A phenylalanine in a short loop between helical stretches is the landmark of our site, which lies on a MoaD/ThiS family protein from Alteromonas. Our binder is an antibody Fv. Every structure and binding outcome here comes from prediction, not measurement.

The target: MIKVTVKFFAFFREQLGISAIDVECAQNSRVQDVLNRLYQDFPRLAEMVKSQNTLCAVNHQLVGLEHALNNGDEVAFLPPVTGG

The starting Fv: VH: EVKLVESGGGLVKPGGSLKLSCAASGFTFSDYIMSWIRQTPEKRLEWVATIGKSFSISYYPDSVKGRFTISKDNARNTLYLQMSSLRSGDTALYYCTRGIKDGYPLDVWGQGTTVTVSS VL: DVLMTQTPLSLPVSLGDQASISCRSSQSLLYSKGNNYLEWYLQKPGQSPKLLIYKASNRASGVPDRFSGSGSGTDFTLKISRVEAEDLGVYYCFQSGIIRLTFGSGTKLEIK

A model of the two together, with the target as the first chain:
């Protein structure tokens, strides 16, 4: 099992009302796997992720949902960045 | 019959720690989202922590994150709340609650256990 | 945060009266498939809260049909068609549309 921290910024932080969660997941987990677990607990989140053209970062680097996670990784969800 | 029974409350000084327990019976514990809700002396209801069904994801408001830890023991059908760095504002009656799918309609509540933080 | 505003804060009634309690949220609780993530709870004196209404208008199991919920989006109403003594207590609205769960401040239903 690995532990990752998921952080929510801007629109997501405002709409969810919290800034971070701690997730335990299997060693070969990807960003999408974390999202799928969150969707089981909070189905409304799936609608938010789709409707906002959400960007994902791991350890401050933009990544795709297939990105593999390591213990201690910080996963961030944020809206698109202008100019960036 | 579905039942939740809280325990572990008491009087504690500011900065202290306390661990609450909630014994669950009458349902498959791992199938439900479980939460701690507290009721202040002013009778306000406040969300404290939520733990997801079978996956170890814990959710906290920013006001308690880093100080409180929710956990569960599926083998014992028991939910826990470890509280540390307690403040006078944490004084409340703490309820264990069971959620169900499609949102969080907290459909079963225990009777609560009282935590008093006072010098 | 989703702010939940209840009115009135205190509602004195005579037994047999109709009672109406309002709850307003600071953002819409209407989500996909027409669901409003709004619940009503009753806390009788000395007891824990009990679920009355879920998804704005559905009565929980065992709740008498004199209780009804209505509304959508940001404005919700709980009605009691004929108040009985067992209905006295504090009513709370609650939203579960976002992860940060929030309750209204409560409406105390009491005898005149």
């Amino acid at each position: 099992m690995i532990k990752v921290t998921v952080k929510f910024f801007a629109f997501f932080r405002e709409q969810l009302g919290i800034s971070a969660i701690d997730v335990e997941c299997a060693q070969n987990s990807r960003v999408q796997d974390v999202l799928n677990r969150l969707y089981q607990d909070f189905p409304r989140l799936a609608e938010m992720v789709k409707s906002q053209n959400t960007l994902c970062a791991v350890n401050h680097q933009l990544v795709g949902l297939e990105h593999a996670l390591n213990n201690g990784d910080e996963v961030a969800f944020l809206p698109p960045v202008t100019g960036g | 019959e579905v039942k939740l029974v809280e325990s572990g409350g008491g009087l504690v000084k500011p900065g202290g720690s306390l661990k609450l327990s909630c014994a669950a019976s009458g349902f498959t514990f791992s199938d439900y989202i479980m939460s701690w809700i507290r009721q202040t002396p002013e009778k306000r209801l406040e969300w404290v922590a939520t733990i997801g069904k079978s996956f170890s994801i814990s959710y906290y408001p920013d006001s308690v994150k880093g100080r409180f830890t929710i956990s569960k023991d599926n083998a014992r059908n028991t939910l826990y709340l470890q509280m540390s760095s307690l403040r006078s504002g944490d004084t409340a009656l703490y309820y264990c609650t069971r959620g169900i799918k499609d949102g969080y309609p907290l459909d079963v509540w225990g009777q609560g256990t009282t935590v008093t933080v006072s010098s | 945060d989703v702010l939940m505003t209840q009115t009135p804060l205190s509602l004195p009634v005579s037994l047999g009266d109709q009672a109406s309690i309002s709850c307003r949220s600071s953002q819409s609780l209407l989500y996909s498939k027409g669901n409003n993530y709004l619940e009503w709870y009753l806390q009788k004196p000395g007891q824990s809260p009990k679920l009355l209404i879920y998804k704005a208008s559905n009565r929980a199991s065992g709740v008498p049909d004199r209780f009804s919920g209505s509304g959508s989006g940001t404005d919700f109403t709980l009605k009691i068609s004929r108040v009985e003594a067992e209905d006295l207590g504090v009513y709370y609205c609650f939203q579960s549309g976002i992860i940060r769960l929030t309750f209204g401040s409560g409406t105390k239903l009491e005898i005149k």

That phenylalanine is Phe42. Nearby lie hydrophobic Leu16, Ile18 and Ile21 and charged Asp41 and Arg44. Binder residues carry the label VH or VL, and unlabelled ones are the target's. Numbering is sequential along each chain, not by an antibody scheme. Each round is compared with the template, the best design so far.

Q: Does VH Lys53→Tyr compromise predicted binding?

A: No, it strengthens it. This CDR-H2 position keeps its backbone hydrogen bond to Asp41, and the ring now rests against Gln40 and Asp41, plausibly offering a broader surface than flexible lysine. The variant becomes the template.

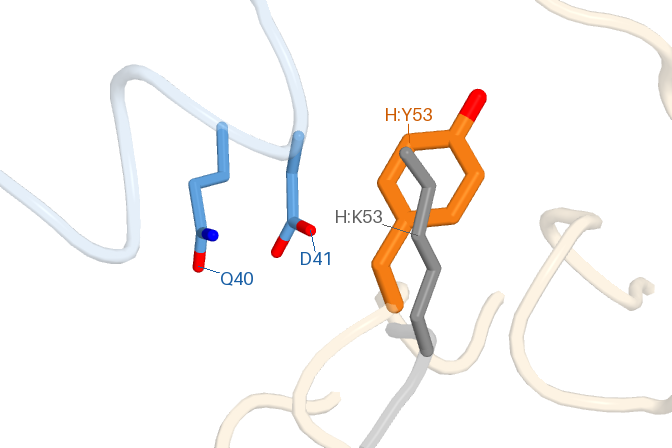
VH Lys53→Tyr beside Gln40 and Asp41, with the old side chain gray, the new one orange and target residues blue. The close-ups each come from a single predicted structure, whose polar contacts are dashed; the text goes by what most predictions agree on, which may be fewer bonds.

Q: Is modelled binding preserved, improved or reduced following VL Tyr31→Asp?

A: Reduced. The CDR-L1 tyrosine lies against Arg44, which aspartate hardly reaches. An opposite charge seems a poor trade for a ring that can support the arginine's side chain.

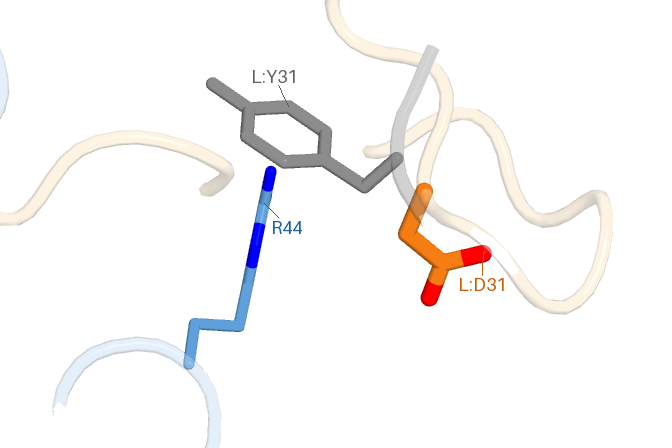
VL Tyr31→Asp beside Arg44.

Q: Would VH Ile57→Leu/VL Arg100→Ile make the binder better?

A: Probably not; the prediction is far worse. In the template, VH Ile57 of CDR-H2 meets Val23, Arg37 and Leu38, while VL Arg100 of CDR-L3 touches Gly17 and bonds backbone to backbone with Leu16. The variant cannot be placed reliably, and this round cannot separate the substitutions.

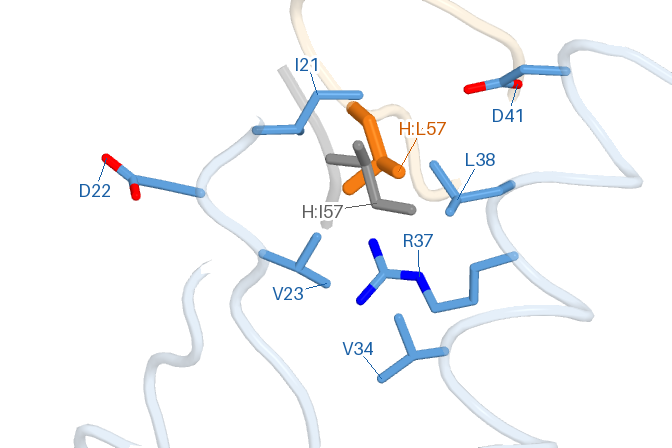
VH Ile57→Leu near Val23, Arg37 and Leu38.

Q: Is the VL Gly97→Asp/Arg100→Thr variant expected to bind worse?

A: Yes, far worse, with no dependable pose. VL Gly97, also in CDR-L3, normally hydrogen-bonds to Arg44 through its backbone. A side chain might crowd that approach, but the threonine could equally be responsible.

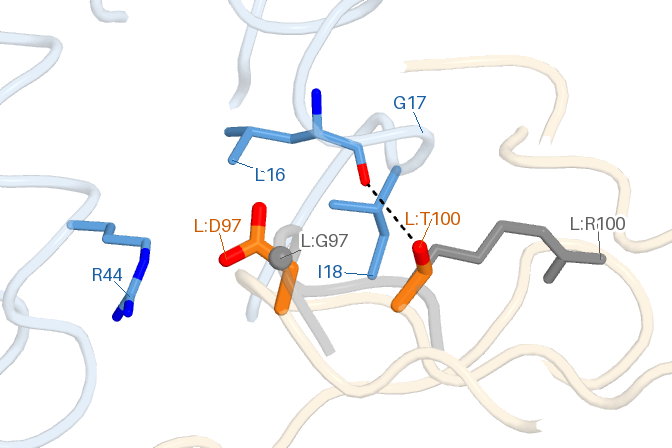
VL Gly97→Asp/Arg100→Thr with Leu16, Gly17, Ile18 and Arg44.

Q: Say we engineer in VL Tyr31→Phe/Gly97→Lys. Predicted gain, loss or no real change?

A: A large loss, and the pose is uncertain. Both original residues contact Arg44. Phenylalanine drops a hydroxyl and lysine brings like charge toward the arginine; either could matter.

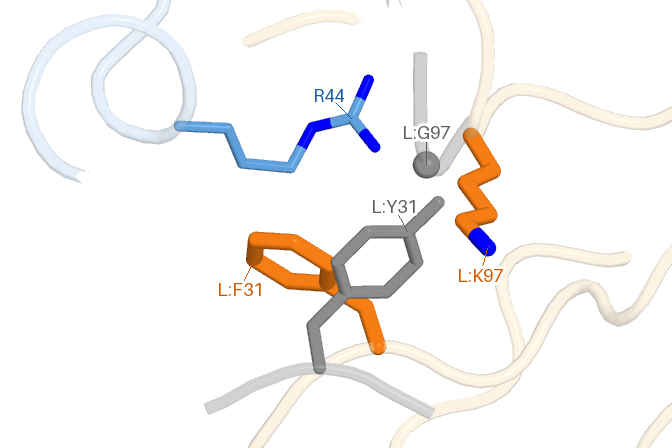
VL Tyr31→Phe/Gly97→Lys around Arg44.

Q: Does VH Ser54→Gly/VL Arg100→Leu compromise modelled binding?

A: Yes, severely. VH Ser54 only grazes Arg37 and Asp41, though glycine could loosen CDR-H2, and leucine removes a charge beside Gly17. Without a trustworthy pose, the cause stays open.

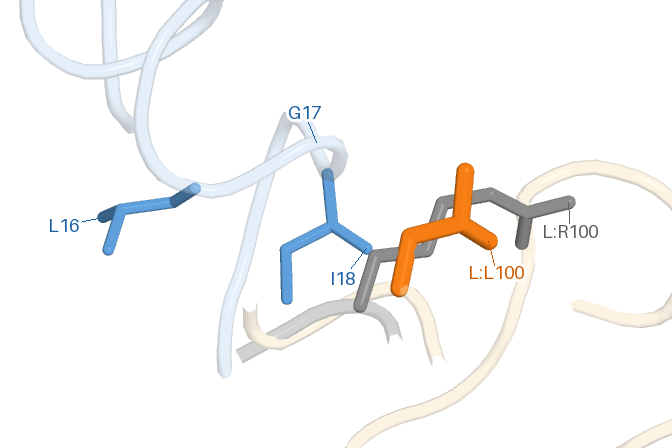
VL Arg100→Leu near Leu16, Gly17 and Ile18.

Q: Is predicted binding preserved, improved or reduced following VL Ile99→Phe?

A: Greatly reduced. The CDR-L3 isoleucine nestles against Leu16, Ile18 and Phe42, its backbone bonded to that of Leu16. Phenylalanine suits such greasy company, yet no reliable complex emerges. Perhaps this loop cannot seat the larger ring.

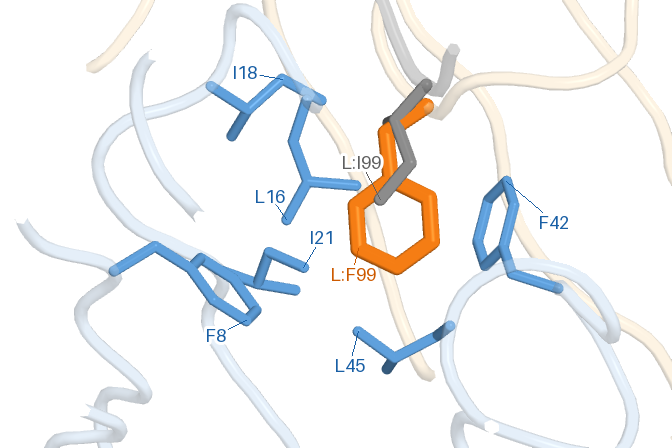
VL Ile99→Phe among Phe8, Leu16, Ile18, Ile21, Phe42 and Leu45.

Q: Would VH Tyr59→Arg/VL Tyr37→Phe make the binder better?

A: Probably not; the prediction is worse. VH Tyr59, in CDR-H2, covers Ile21, Leu38, Asp41 and Phe42 and hydrogen-bonds to Asp41. The pose shifts, and arginine retains only Phe42. VL Phe37 of CDR-L1 still meets Arg44, so a charge on hydrophobic ground is the likelier, though unproven, problem.

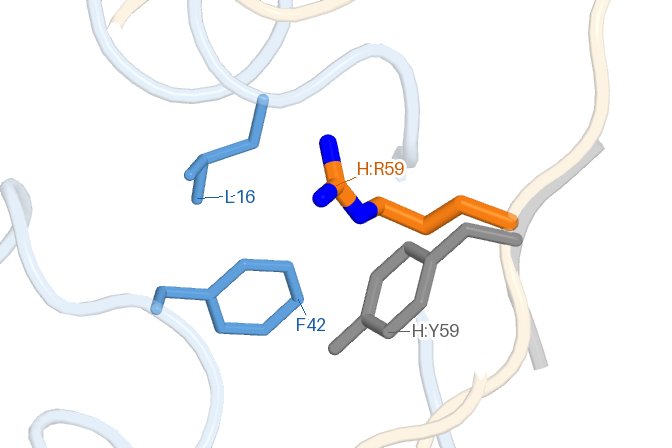
VH Tyr59→Arg near Leu16 and Phe42, with the old binder laid onto the new pose.

Q: Is the VH Ser58→His/VL Ile98→Val variant expected to bind worse?

A: Yes, worse, and its placement is doubtful. Histidine adds bulk where VH Ser58 brushes Ile21 and Asp22, while valine trims a CDR-L3 side chain lying against Gln15 and Leu16. We cannot apportion the effect.

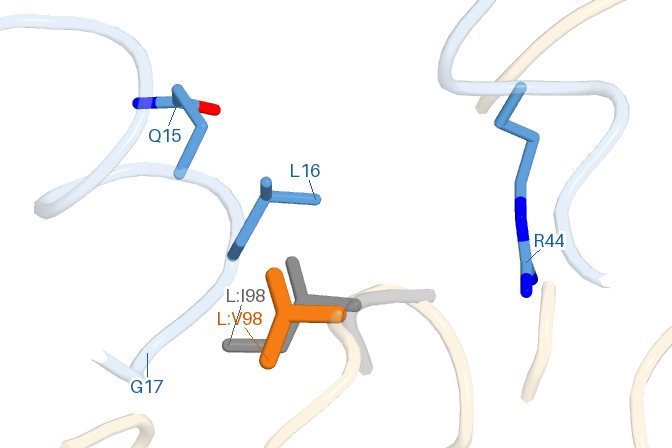
VL Ile98→Val near Gln15, Leu16, Gly17 and Arg44.

Q: Say we introduce VH Ser58→Gly/Tyr59→Thr. Predicted gain, loss or no real change?

A: A loss. Glycine merely skims Ile18, and threonine keeps only Phe42 of the tyrosine's partners. The binder shifts, and VH Ser56 loses its backbone bond to Glu24. Threonine may be too small, though glycine's flexibility could contribute.

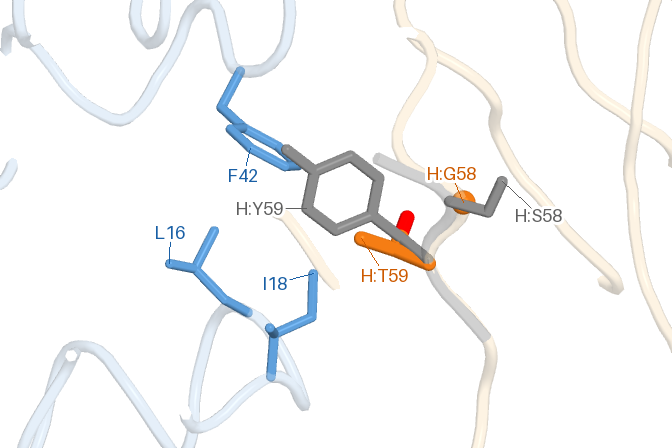
VH Ser58→Gly/Tyr59→Thr near Leu16, Ile18 and Phe42, with the old binder laid onto the new pose.

Q: Does VH Tyr59→Trp compromise predicted binding?

A: Yes, badly, leaving no credible pose. Aromatic character alone is evidently not enough: the double ring may be too bulky for the space by Ile21, Leu38 and Phe42.

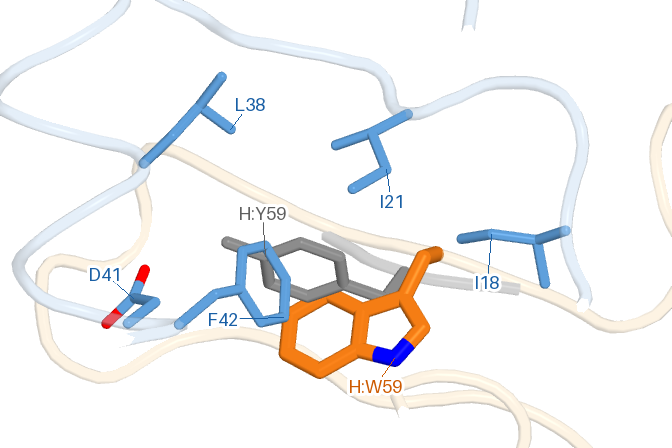
VH Tyr59→Trp among Ile18, Ile21, Leu38, Asp41 and Phe42.

Q: Is modelled binding preserved, improved or reduced following VH Gly52→Ala/Ser54→Arg?

A: Sharply reduced, with an unresolved pose. Both small CDR-H2 residues sit just within reach of Asp41. Enlarging them could crowd the loop, and arginine might be repelled by Arg37, but neither is tested alone.

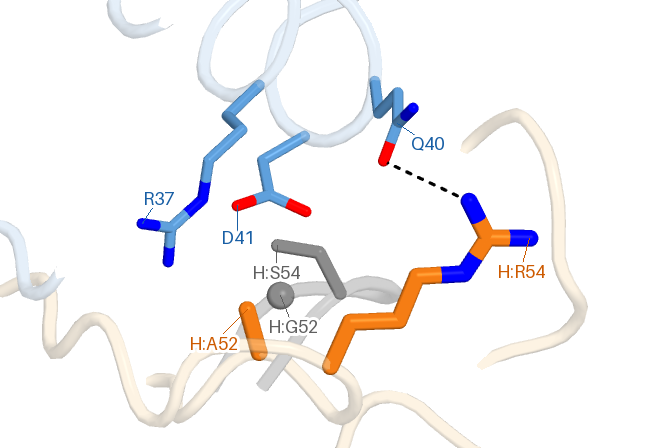
VH Gly52→Ala/Ser54→Arg near Arg37, Gln40 and Asp41.

Q: Would VH Ile57→Leu alone make the binder better?

A: Probably not; the prediction is far worse, again without a reliable pose. This substitution could by itself account for round three. Leucine is similarly greasy but branches farther out, suggesting that shape matters against Val23, Arg37 and Leu38.

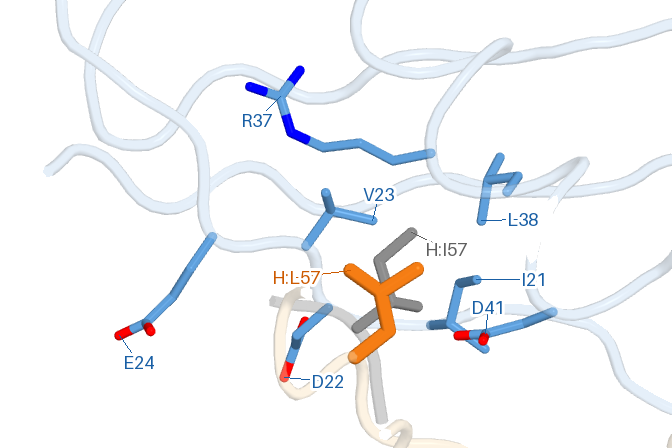
VH Ile57→Leu with Val23, Glu24, Arg37, Leu38 and Asp41.

Q: Is the VH Tyr53→Arg variant expected to bind worse?

A: Yes, worse. Arginine keeps the tyrosine's contact with Gln40 and backbone bond to Asp41, adding a salt bridge to Asp41 and a hydrogen bond to the Gln40 backbone. However, VH Tyr104 loses its bond to the Asp41 backbone. The contacts do not fully explain this outcome.

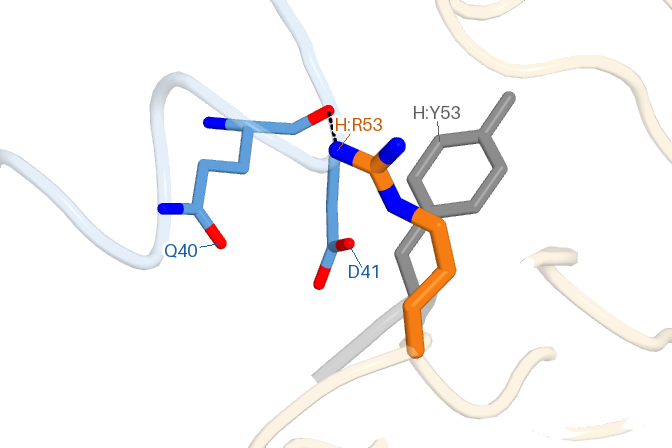
VH Tyr53→Arg beside Gln40 and Asp41.

Q: Say we make VH Tyr53→Lys/Tyr104→His. Predicted gain, loss or no real change?

A: A large loss, with no convincing pose. Lysine undoes round one, while histidine shortens the CDR-H3 residue that touches Phe42 and bonds to the Asp41 backbone. Since the starting design docks with that lysine, histidine probably adds damage of its own.

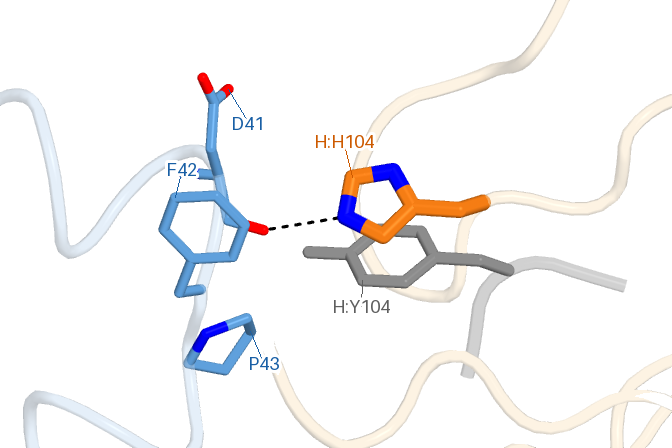
VH Tyr104→His near Asp41, Phe42 and Pro43.

Q: Does VL Ile99→Phe/Arg100→Leu compromise modelled binding?

A: No, it strengthens it, and this becomes the template. The ring keeps Leu16, Ile18 and Phe42 and also reaches Phe8, Ile21 and Leu45, while leucine only brushes Leu16 and Gly17. Both positions give up their backbone bonds to Leu16. VH Ser58 gains one to Asp22, and VH Tyr53 loses its Gln40 contact and its bond to Asp41.

Recall that this phenylalanine fares far worse alone, as does this leucine paired with VH Ser54→Gly. Perhaps replacing the arginine lets the loop resettle and bury the ring.

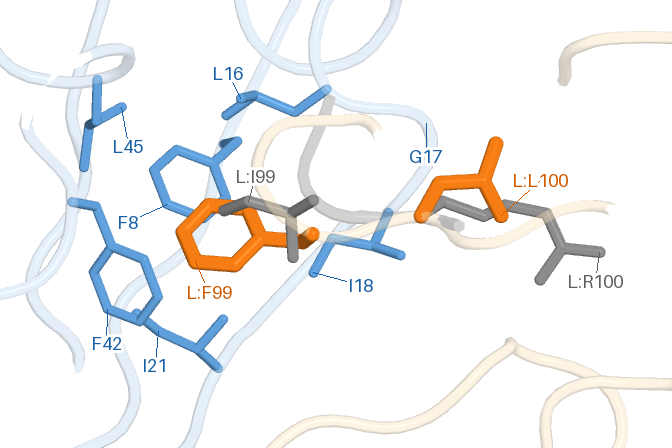
VL Ile99→Phe/Arg100→Leu with Phe8, Leu16, Gly17, Ile18, Ile21, Phe42 and Leu45.

Q: Is predicted binding preserved, improved or reduced following VH Tyr59→Phe/VL Ser96→Glu?

A: Improved, and both are carried forward. In this template VH Tyr59 no longer bonds to Asp41, so its hydroxyl may be dispensable; phenylalanine keeps Ile18, Ile21 and Phe42. In CDR-L3, glutamate retains serine's backbone bond to Arg44 and may offer favorable charge, though no salt bridge appears. Neither earns the credit alone.

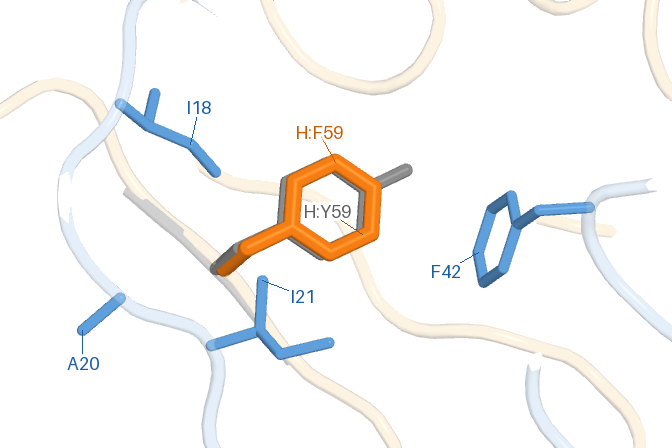
VH Tyr59→Phe near Ile18, Ala20, Ile21 and Phe42.

Q: Would VL Gly97→Thr/Ile98→Phe make the binder better?

A: Probably not; the prediction is far worse. Threonine loses glycine's backbone bond to Arg44. Phenylalanine meets Gln15 and Leu16, whereas isoleucine meets Leu16, Arg44 and Leu45. The hydrogen bonds from VL Tyr31 to Arg44 and VL Ser32 to Glu47 also vanish, so added bulk seems to pry this edge away.

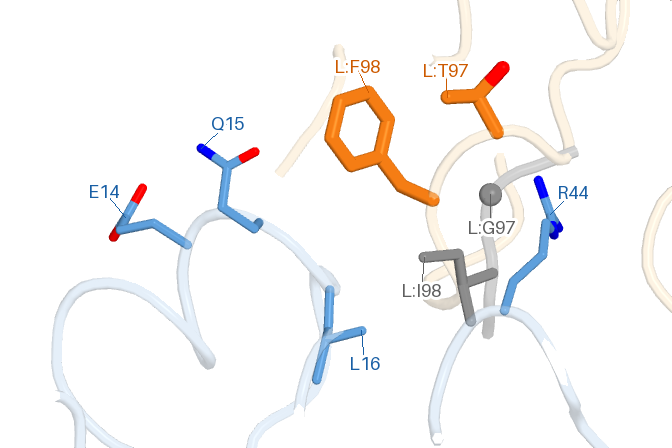
VL Gly97→Thr/Ile98→Phe near Gln15, Leu16 and Arg44, with the old binder laid onto the new pose.

The best design overall comes from round seventeen and carries VH Lys53→Tyr/Tyr59→Phe and VL Ser96→Glu/Ile99→Phe/Arg100→Leu. It is predicted to bind far better than the start, with a confidently modelled interface.

Its sequence: VH: EVKLVESGGGLVKPGGSLKLSCAASGFTFSDYIMSWIRQTPEKRLEWVATIGYSFSISFYPDSVKGRFTISKDNARNTLYLQMSSLRSGDTALYYCTRGIKDGYPLDVWGQGTTVTVSS VL: DVLMTQTPLSLPVSLGDQASISCRSSQSLLYSKGNNYLEWYLQKPGQSPKLLIYKASNRASGVPDRFSGSGSGTDFTLKISRVEAEDLGVYYCFQEGIFLLTFGSGTKLEIK

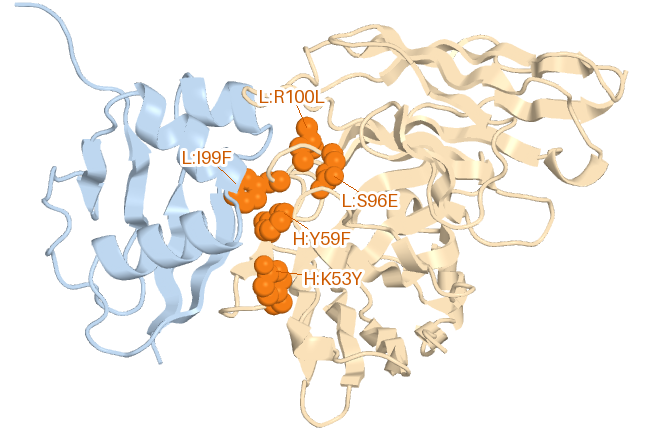
The final complex, with the target pale blue, the binder pale orange and side chains that differ from the start as orange spheres.

So what does this target want? The predictions favor well-fitted hydrophobic side chains around Phe42: isoleucine at VH 57, a single aromatic ring at VH 59, and phenylalanine at VL 99 accompanied by leucine at VL 100. Tyrosine is preferred to lysine or arginine at VH 53, although its early contacts fade in the final model.

On one flank, the models favor backbone bonds from VH Ser56 and VH Ser58 to the strand bearing Glu24 and Asp22. On the other, they favor surrounding Arg44 with VL Tyr31, VL Tyr37, VL Ile98 and the backbones of VL Glu96 and VL Gly97, while VL Ser32 and VL Lys33 engage Glu47.

They disfavor leucine at VH 57, tryptophan at VH 59 and aspartate at VL 31. Every replacement of VL Gly97 also fares far worse, though always alongside another substitution. And a charge aimed at Asp41 or Arg44 need not repay the ring it replaces.